# Reading a minibinder's interface with Mediator subunit 22

The surface this binder covers is built from helices, with a stretch of hydrophobic side chains bordered by charged ones. It belongs to Mediator of RNA polymerase II transcription subunit 22, from Eumetazoa.

Target sequence: MSHRDTLLKSYSKRLKDDIKSILDNYVEIVKAAKVEEETQVARLTQAVEDGYEIDVRASNIVRAGESLMKLIADMKEFLILNDFPAVNTSLQKRVQHLKTIEDETKKKLNELKEVVNNDLILLEEEFYLSKYKV

The binder has 70 residues and three helices, and its starting version has no reliable placement on the target.

Starting sequence: GVAEINRLLGDFLRALDKAMRTDSPDDDQALLAAGQRLKREVDADDSGLPEVQELREFLGIIVPIIEAFF

All structures here are computed, so every effect on binding is a prediction and not a measurement. Each step alters the running best, which is initially the starting design.

## 1. Position 16

What follows from changing leucine 16 to tryptophan in the binder's first helix?

Predicted binding is weaker, and the change is dropped. Tryptophan needs much more room than leucine, but neither design has a dependable position on the target, so contacts cannot explain the loss.

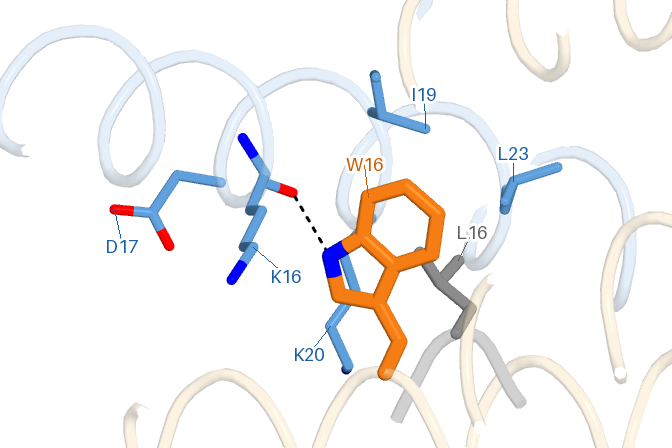
Leucine 16 to tryptophan is shown with target Lys16, Ile19, Lys20 and Leu23, the old side chain in gray, the new in orange and target residues in blue. Only one of the repeated predictions is pictured each time, with dashes for its possible hydrogen bonds; some don't hold up in repeat predictions, and the text doesn't count them.

## 2. Positions 62 and 65

How does the binder fare with isoleucine 62 to tyrosine and isoleucine 65 to leucine, both in its third helix?

It is about level by the score, and neither change is kept. One adds an aromatic ring and the other moves a side-chain branch, yet the binder's placement remains uncertain.

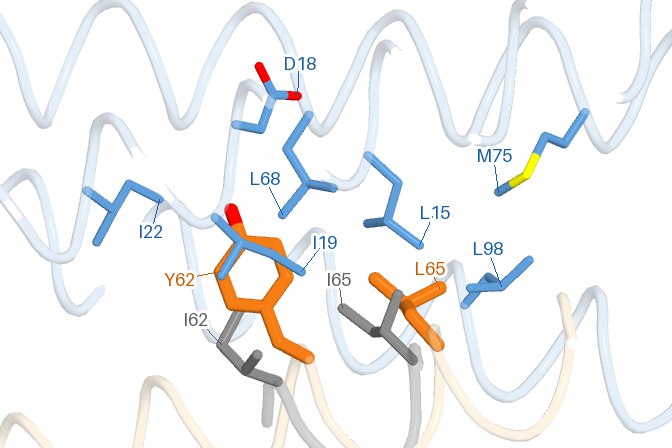
Isoleucine 62 to tyrosine and isoleucine 65 to leucine appear with target Leu15, Ile19, Ile22 and Leu68.

## 3. Positions 17 and 20

What is the effect of aspartate 17 to tryptophan with methionine 20 to asparagine, in the first helix?

Predicted affinity decreases, so the running best stands. The pair removes a negative charge and a flexible hydrophobic side chain, but without a trustworthy complex the cause stays open.

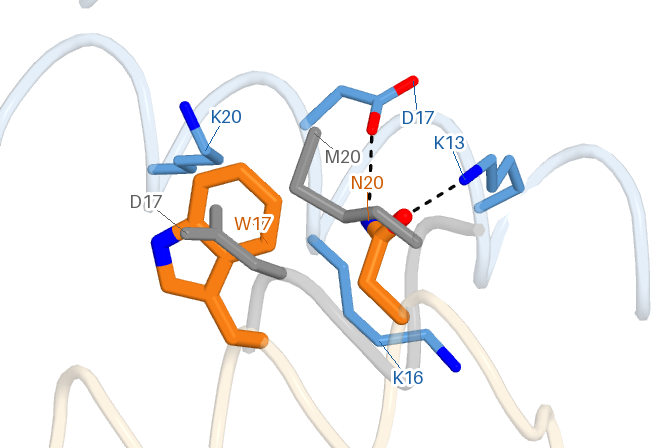
Aspartate 17 to tryptophan and methionine 20 to asparagine appear with target Lys13, Lys16, Asp17 and Lys20.

## 4. Position 51

Does changing glutamate 51 to aspartate in the third helix matter?

The variant is inferior by the score, and glutamate stays. Aspartate carries the same charge on a chain one carbon shorter. Neither version docks clearly enough to show whether reach is the issue.

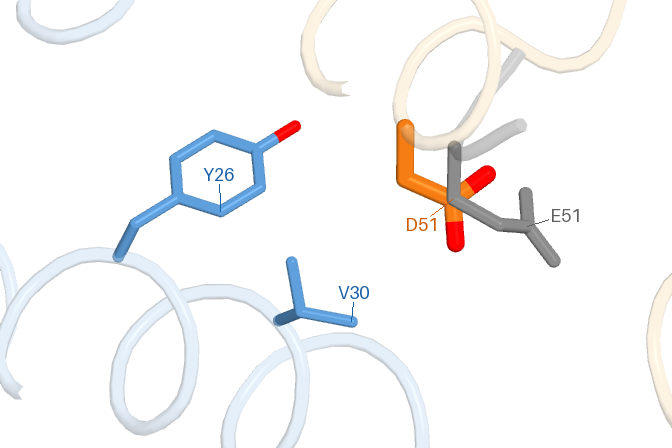
Glutamate 51 to aspartate is drawn beside target Tyr26 and Val30.

## 5. Positions 16 and 28

What comes of leucine 16 to lysine in the first helix, together with aspartate 28 to histidine in the second?

Predicted binding weakens, and both are discarded. They shift the binder's charge in the positive direction, though there are no reliable contacts to connect this to the result.

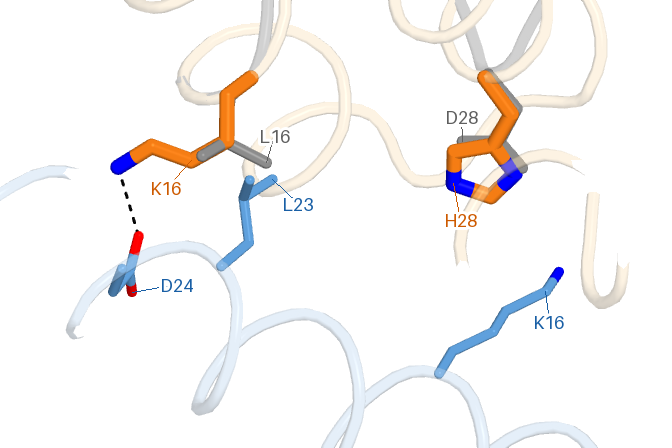
Leucine 16 to lysine and aspartate 28 to histidine appear with target Lys16, Leu23 and Asp24, the old binder overlaid on the new pose.

## 6. Positions 19 and 65

How does alanine 19 to leucine in the first helix combine with isoleucine 65 to leucine in the third?

The combination is inferior by the score and is set aside. Placement is again unresolved. Binder Leu65 also appears in step 2, but never alone, so neither change can be singled out.

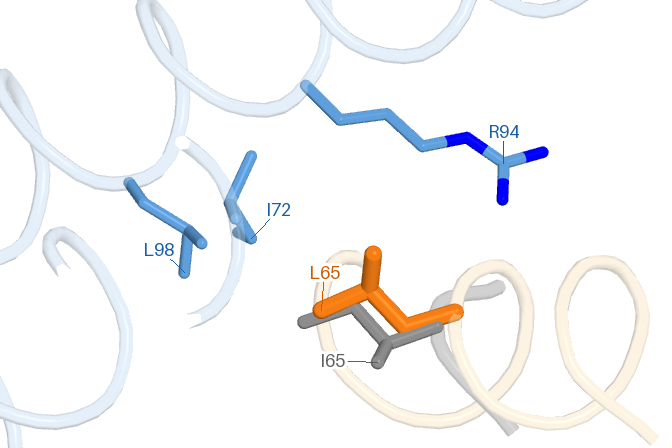
Isoleucine 65 to leucine appears with target Ile72, Arg94 and Leu98, the old binder overlaid on the new pose.

## 7. Positions 17 and 23

What happens with aspartate 17 to glutamine in the first helix and aspartate 23 to tryptophan in the following loop?

Predicted affinity decreases, and both aspartates stay. As in steps 3 and 5, the binder loses negative charge. That may matter near the target's lysines, but these uncertain models cannot establish it.

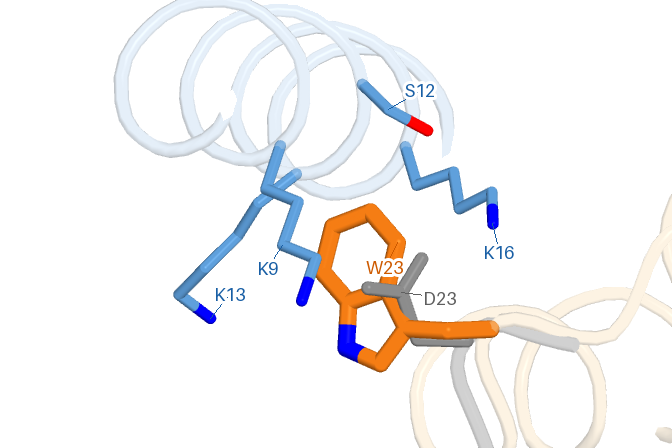
Aspartate 23 to tryptophan is shown with target Lys9, Ser12, Lys13 and Lys16.

## 8. Position 55

What does leucine 55 to valine do in the third helix?

It makes predicted binding weaker, so leucine remains. Valine is shorter and less suited to helices, which is a possible reason, although neither design offers dependable contacts to check.

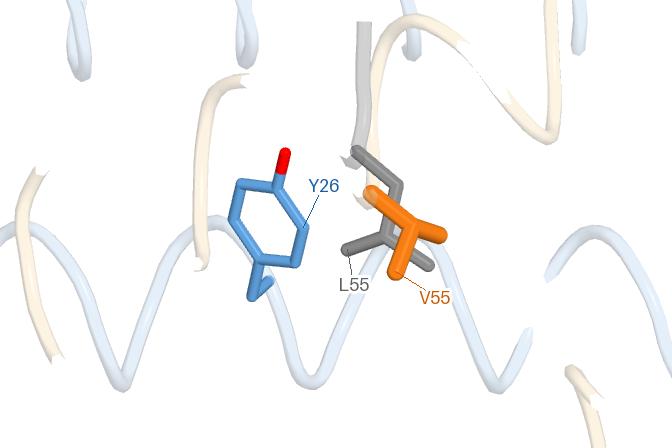
Leucine 55 to valine appears beside target Tyr26, the old binder overlaid on the new pose.

## 9. Positions 13 and 66

What results from leucine 13 to arginine in the first helix and isoleucine 66 to methionine in the third?

Predicted binding is far stronger, and this becomes the running best. The previously unsettled binder now takes a definite position. Its Arg13 forms a salt bridge with target Asp24 and lies against target Val27, while its Met66 rests on target Ile19.

Arginine plausibly suits this border because it offers a hydrocarbon stem for the valine and a positive tip for the aspartate. Flexible methionine may adapt well to the hydrophobic stretch. The changes arrive together, so their separate contributions are unknown.

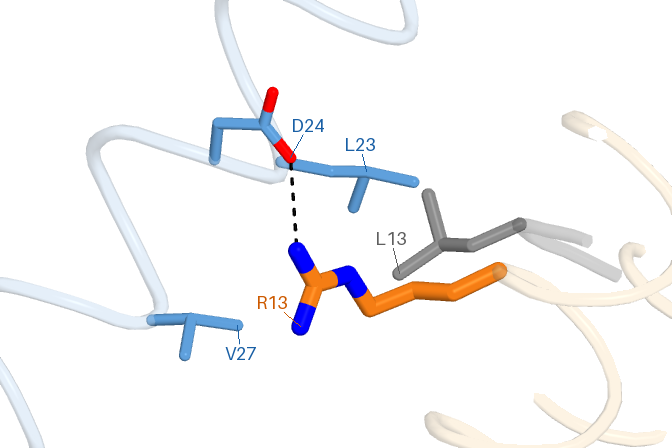
Leucine 13 to arginine is shown with target Leu23, Asp24 and Val27.

## 10. Position 51

How does the running best respond to glutamate 51 to serine in the third helix?

Predicted affinity decreases sharply, and the change is rejected. Binder Glu51 makes a hydrogen bond with target Tyr26 that involves the backbone; with serine, the whole binder loses its defined placement. Since aspartate also fares worse in step 4, glutamate's length may matter, beyond its charge.

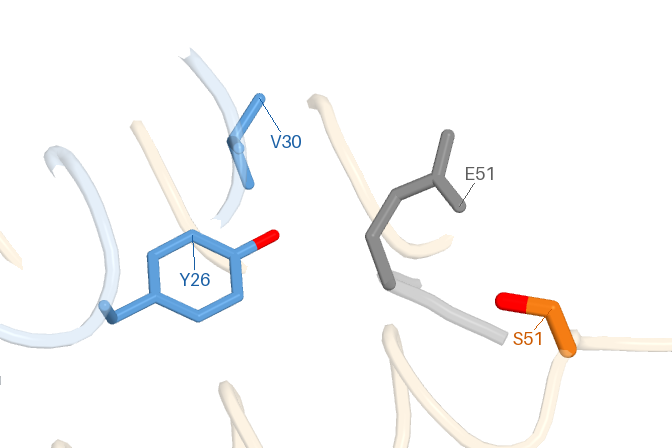
Glutamate 51 to serine appears with target Tyr26 and Val30, the variant overlaid on the earlier design's pose.

## 11. Positions 16 and 57

What about leucine 16 to tryptophan in the first helix, paired with glutamate 57 to lysine in the third?

The variant is far inferior by the score and is not kept. In the running best, binder Leu16 nestles among target Lys16, Ile19 and Lys20, and binder Glu57 sits near the like charge of target Glu111. The variant cannot be placed reliably.

Lysine might be expected to ease that repulsion, and tryptophan alone loses ground in step 1. Crowding at position 16 is therefore a reasonable suspicion, though the lysine is never tested separately.

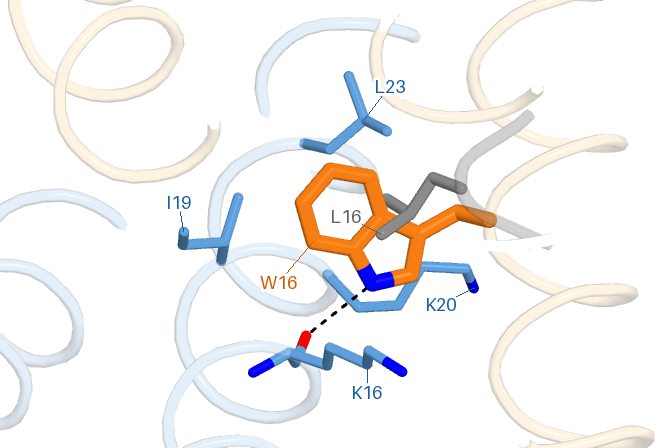
Leucine 16 to tryptophan is drawn among target Lys16, Ile19, Lys20 and Leu23.

## 12. Positions 57 and 58

What follows from glutamate 57 to aspartate and phenylalanine 58 to tryptophan, neighbors in the third helix?

Predicted affinity increases, and both are carried forward. Whereas binder Glu57 lies near target Glu111, Asp57 touches target Lys108 and forms a salt bridge with it. Binder Phe58 meets target Ile22 and Leu23; Trp58 keeps Ile22 and exchanges Leu23 for Ile61 and Lys108.

Elsewhere, binder Arg13 gains contact with target Leu23, binder Pro64 meets target Ile101, and binder Ala68 makes a backbone hydrogen bond to target Arg94. Trading repulsion for attraction probably helps, but neither change can claim the gain alone.

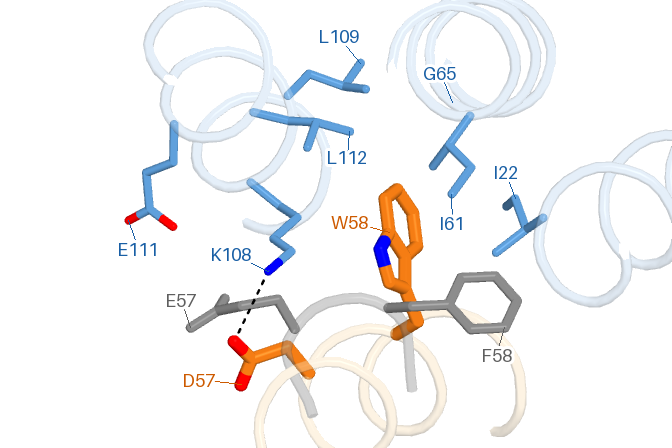
Glutamate 57 to aspartate and phenylalanine 58 to tryptophan appear with target Ile22, Ile61, Lys108 and Glu111.

## 13. Position 58

What is the effect of tryptophan 58 to leucine in the same helix?

The variant is superior by the score and becomes the running best. Binder Leu58 retains target Ile22, gives up Ile61 and Lys108, and picks up Tyr26. A compact hydrophobic side chain seems to fit between Ile22 and Tyr26 better than a broad ring does. Membership in a successful pair, as in step 12, does not make a residue the best choice.

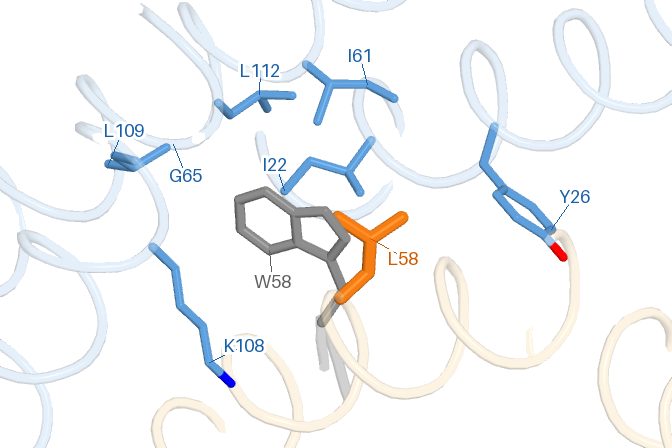
Tryptophan 58 to leucine is shown with target Ile22, Tyr26, Ile61 and Lys108.

## 14. Positions 16 and 55

How does the binder fare with leucine 16 to valine in the first helix and leucine 55 to phenylalanine in the third?

Predicted binding is much weaker, so both leucines stay. Binder Val16 reaches only target Lys20, losing Lys16 and Ile19. Binder Phe55 keeps target Tyr26 and adds Leu23, but binder Leu9 loses its own contact with Tyr26. Binder Ile61 gains target Leu109, while binder Glu54 approaches the like charge of target Asp119.

Valine may leave a gap, and phenylalanine may displace its neighbors. Either or both could account for the loss.

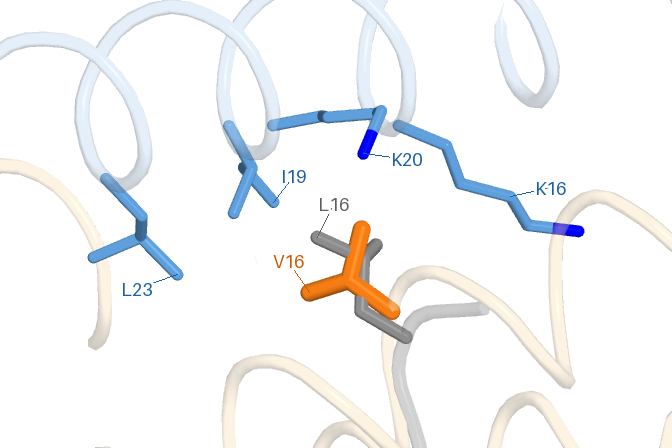
Leucine 16 to valine appears with target Lys16, Ile19, Lys20 and Leu23.

## 15. Position 12

What does phenylalanine 12 to tryptophan do in the first helix?

Predicted affinity decreases, and phenylalanine is retained. Both rings lean on target Leu23, so the contacts leave the difference unexplained. The larger ring may simply be harder to accommodate.

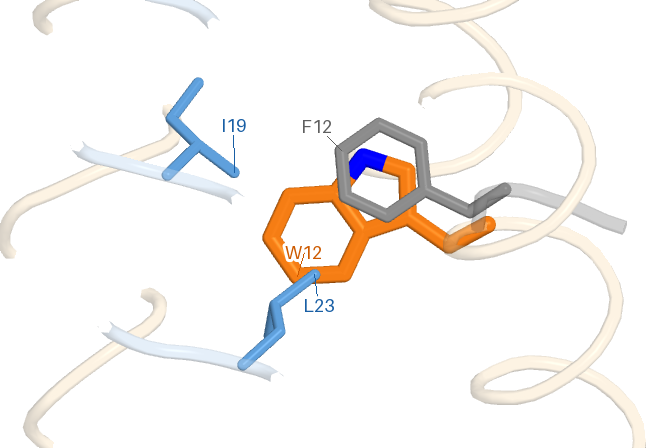
Phenylalanine 12 to tryptophan is drawn beside target Ile19 and Leu23.

## 16. Position 69

What comes of phenylalanine 69 to tyrosine at the end of the third helix?

The result is inferior by the score and is dropped. Binder Phe69 sits among target Tyr11, Leu15, Leu71 and Met75. Tyr69 adds contact with target Ser12 and hydrogen bonds to the backbone of target Leu8 and Ser12, but loses Leu71. Those bonds may not repay the cost of placing a hydroxyl in a largely hydrophobic pocket.

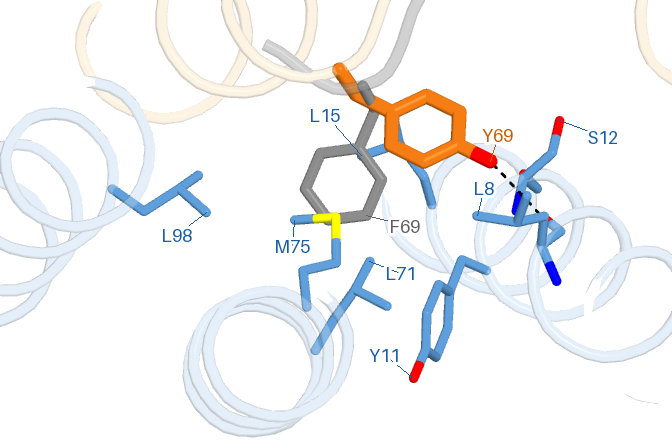
Phenylalanine 69 to tyrosine appears with target Leu8, Tyr11, Ser12, Leu15, Leu71 and Met75.

## 17. Positions 24 and 37

What happens with serine 24 to aspartate in a loop and arginine 37 to glutamate in the second helix?

Predicted binding is essentially unchanged, and the running best stands. Neither position touches the target consistently, before or after, which probably explains why the added negative charge matters so little.

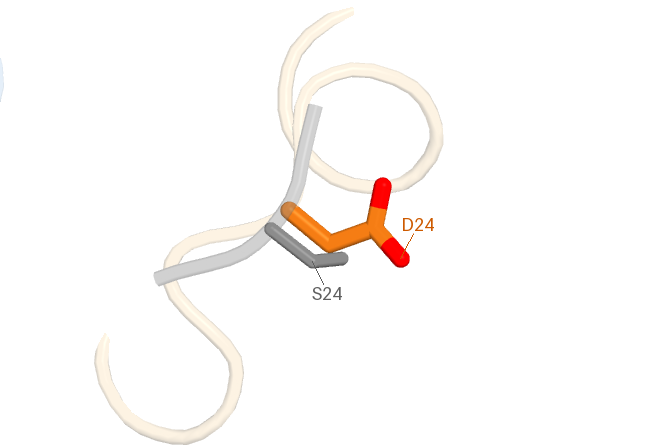
Serine 24 to aspartate is shown with no target residue near enough to draw.

## What this target wants from a binder

The best design overall comes from step 13 and is far superior to the start by the score. Its net changes are leucine 13 to arginine, glutamate 57 to aspartate, phenylalanine 58 to leucine and isoleucine 66 to methionine.

Final sequence: GVAEINRLLGDFRRALDKAMRTDSPDDDQALLAAGQRLKREVDADDSGLPEVQELRDLLGIIVPIMEAFF

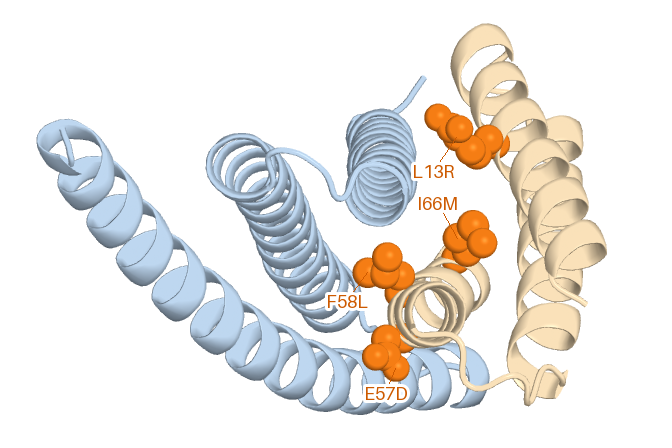
The final complex shows the target in pale blue and the binder in pale orange, with side chains that differ from the start as orange spheres.

The predictions favor a closely fitted hydrophobic face on the binder's first and third helices. Binder Phe12, Leu16, Ile62 and Met66 cover the patch formed by target Ile19, Ile22 and Leu23. Binder Leu9, Leu55 and Leu58 gather around target Tyr26, where binder Glu51 adds a hydrogen bond. At the other end, binder Ile65, Phe69 and Phe70 surround target Leu15.

Along the border, they favor complementary charges. Binder Arg13 pairs with target Asp24, binder Asp17 with target Lys20, and binder Asp23 and Asp28 with target Lys16. Binder Asp57 has less certain support, since its salt bridge from step 12 is not among the final contacts.

The predictions disfavor shortening binder Glu51 or Leu55, placing tryptophan at 12 or 16, and adding a hydroxyl to Phe69. Leucine outranks tryptophan at 58, and every variant that replaces Leu16 fares worse, although most also carry a second change. At these positions, modelled binding appears to reward a side chain that fits the space more than one that adds bulk or hydrogen bonds.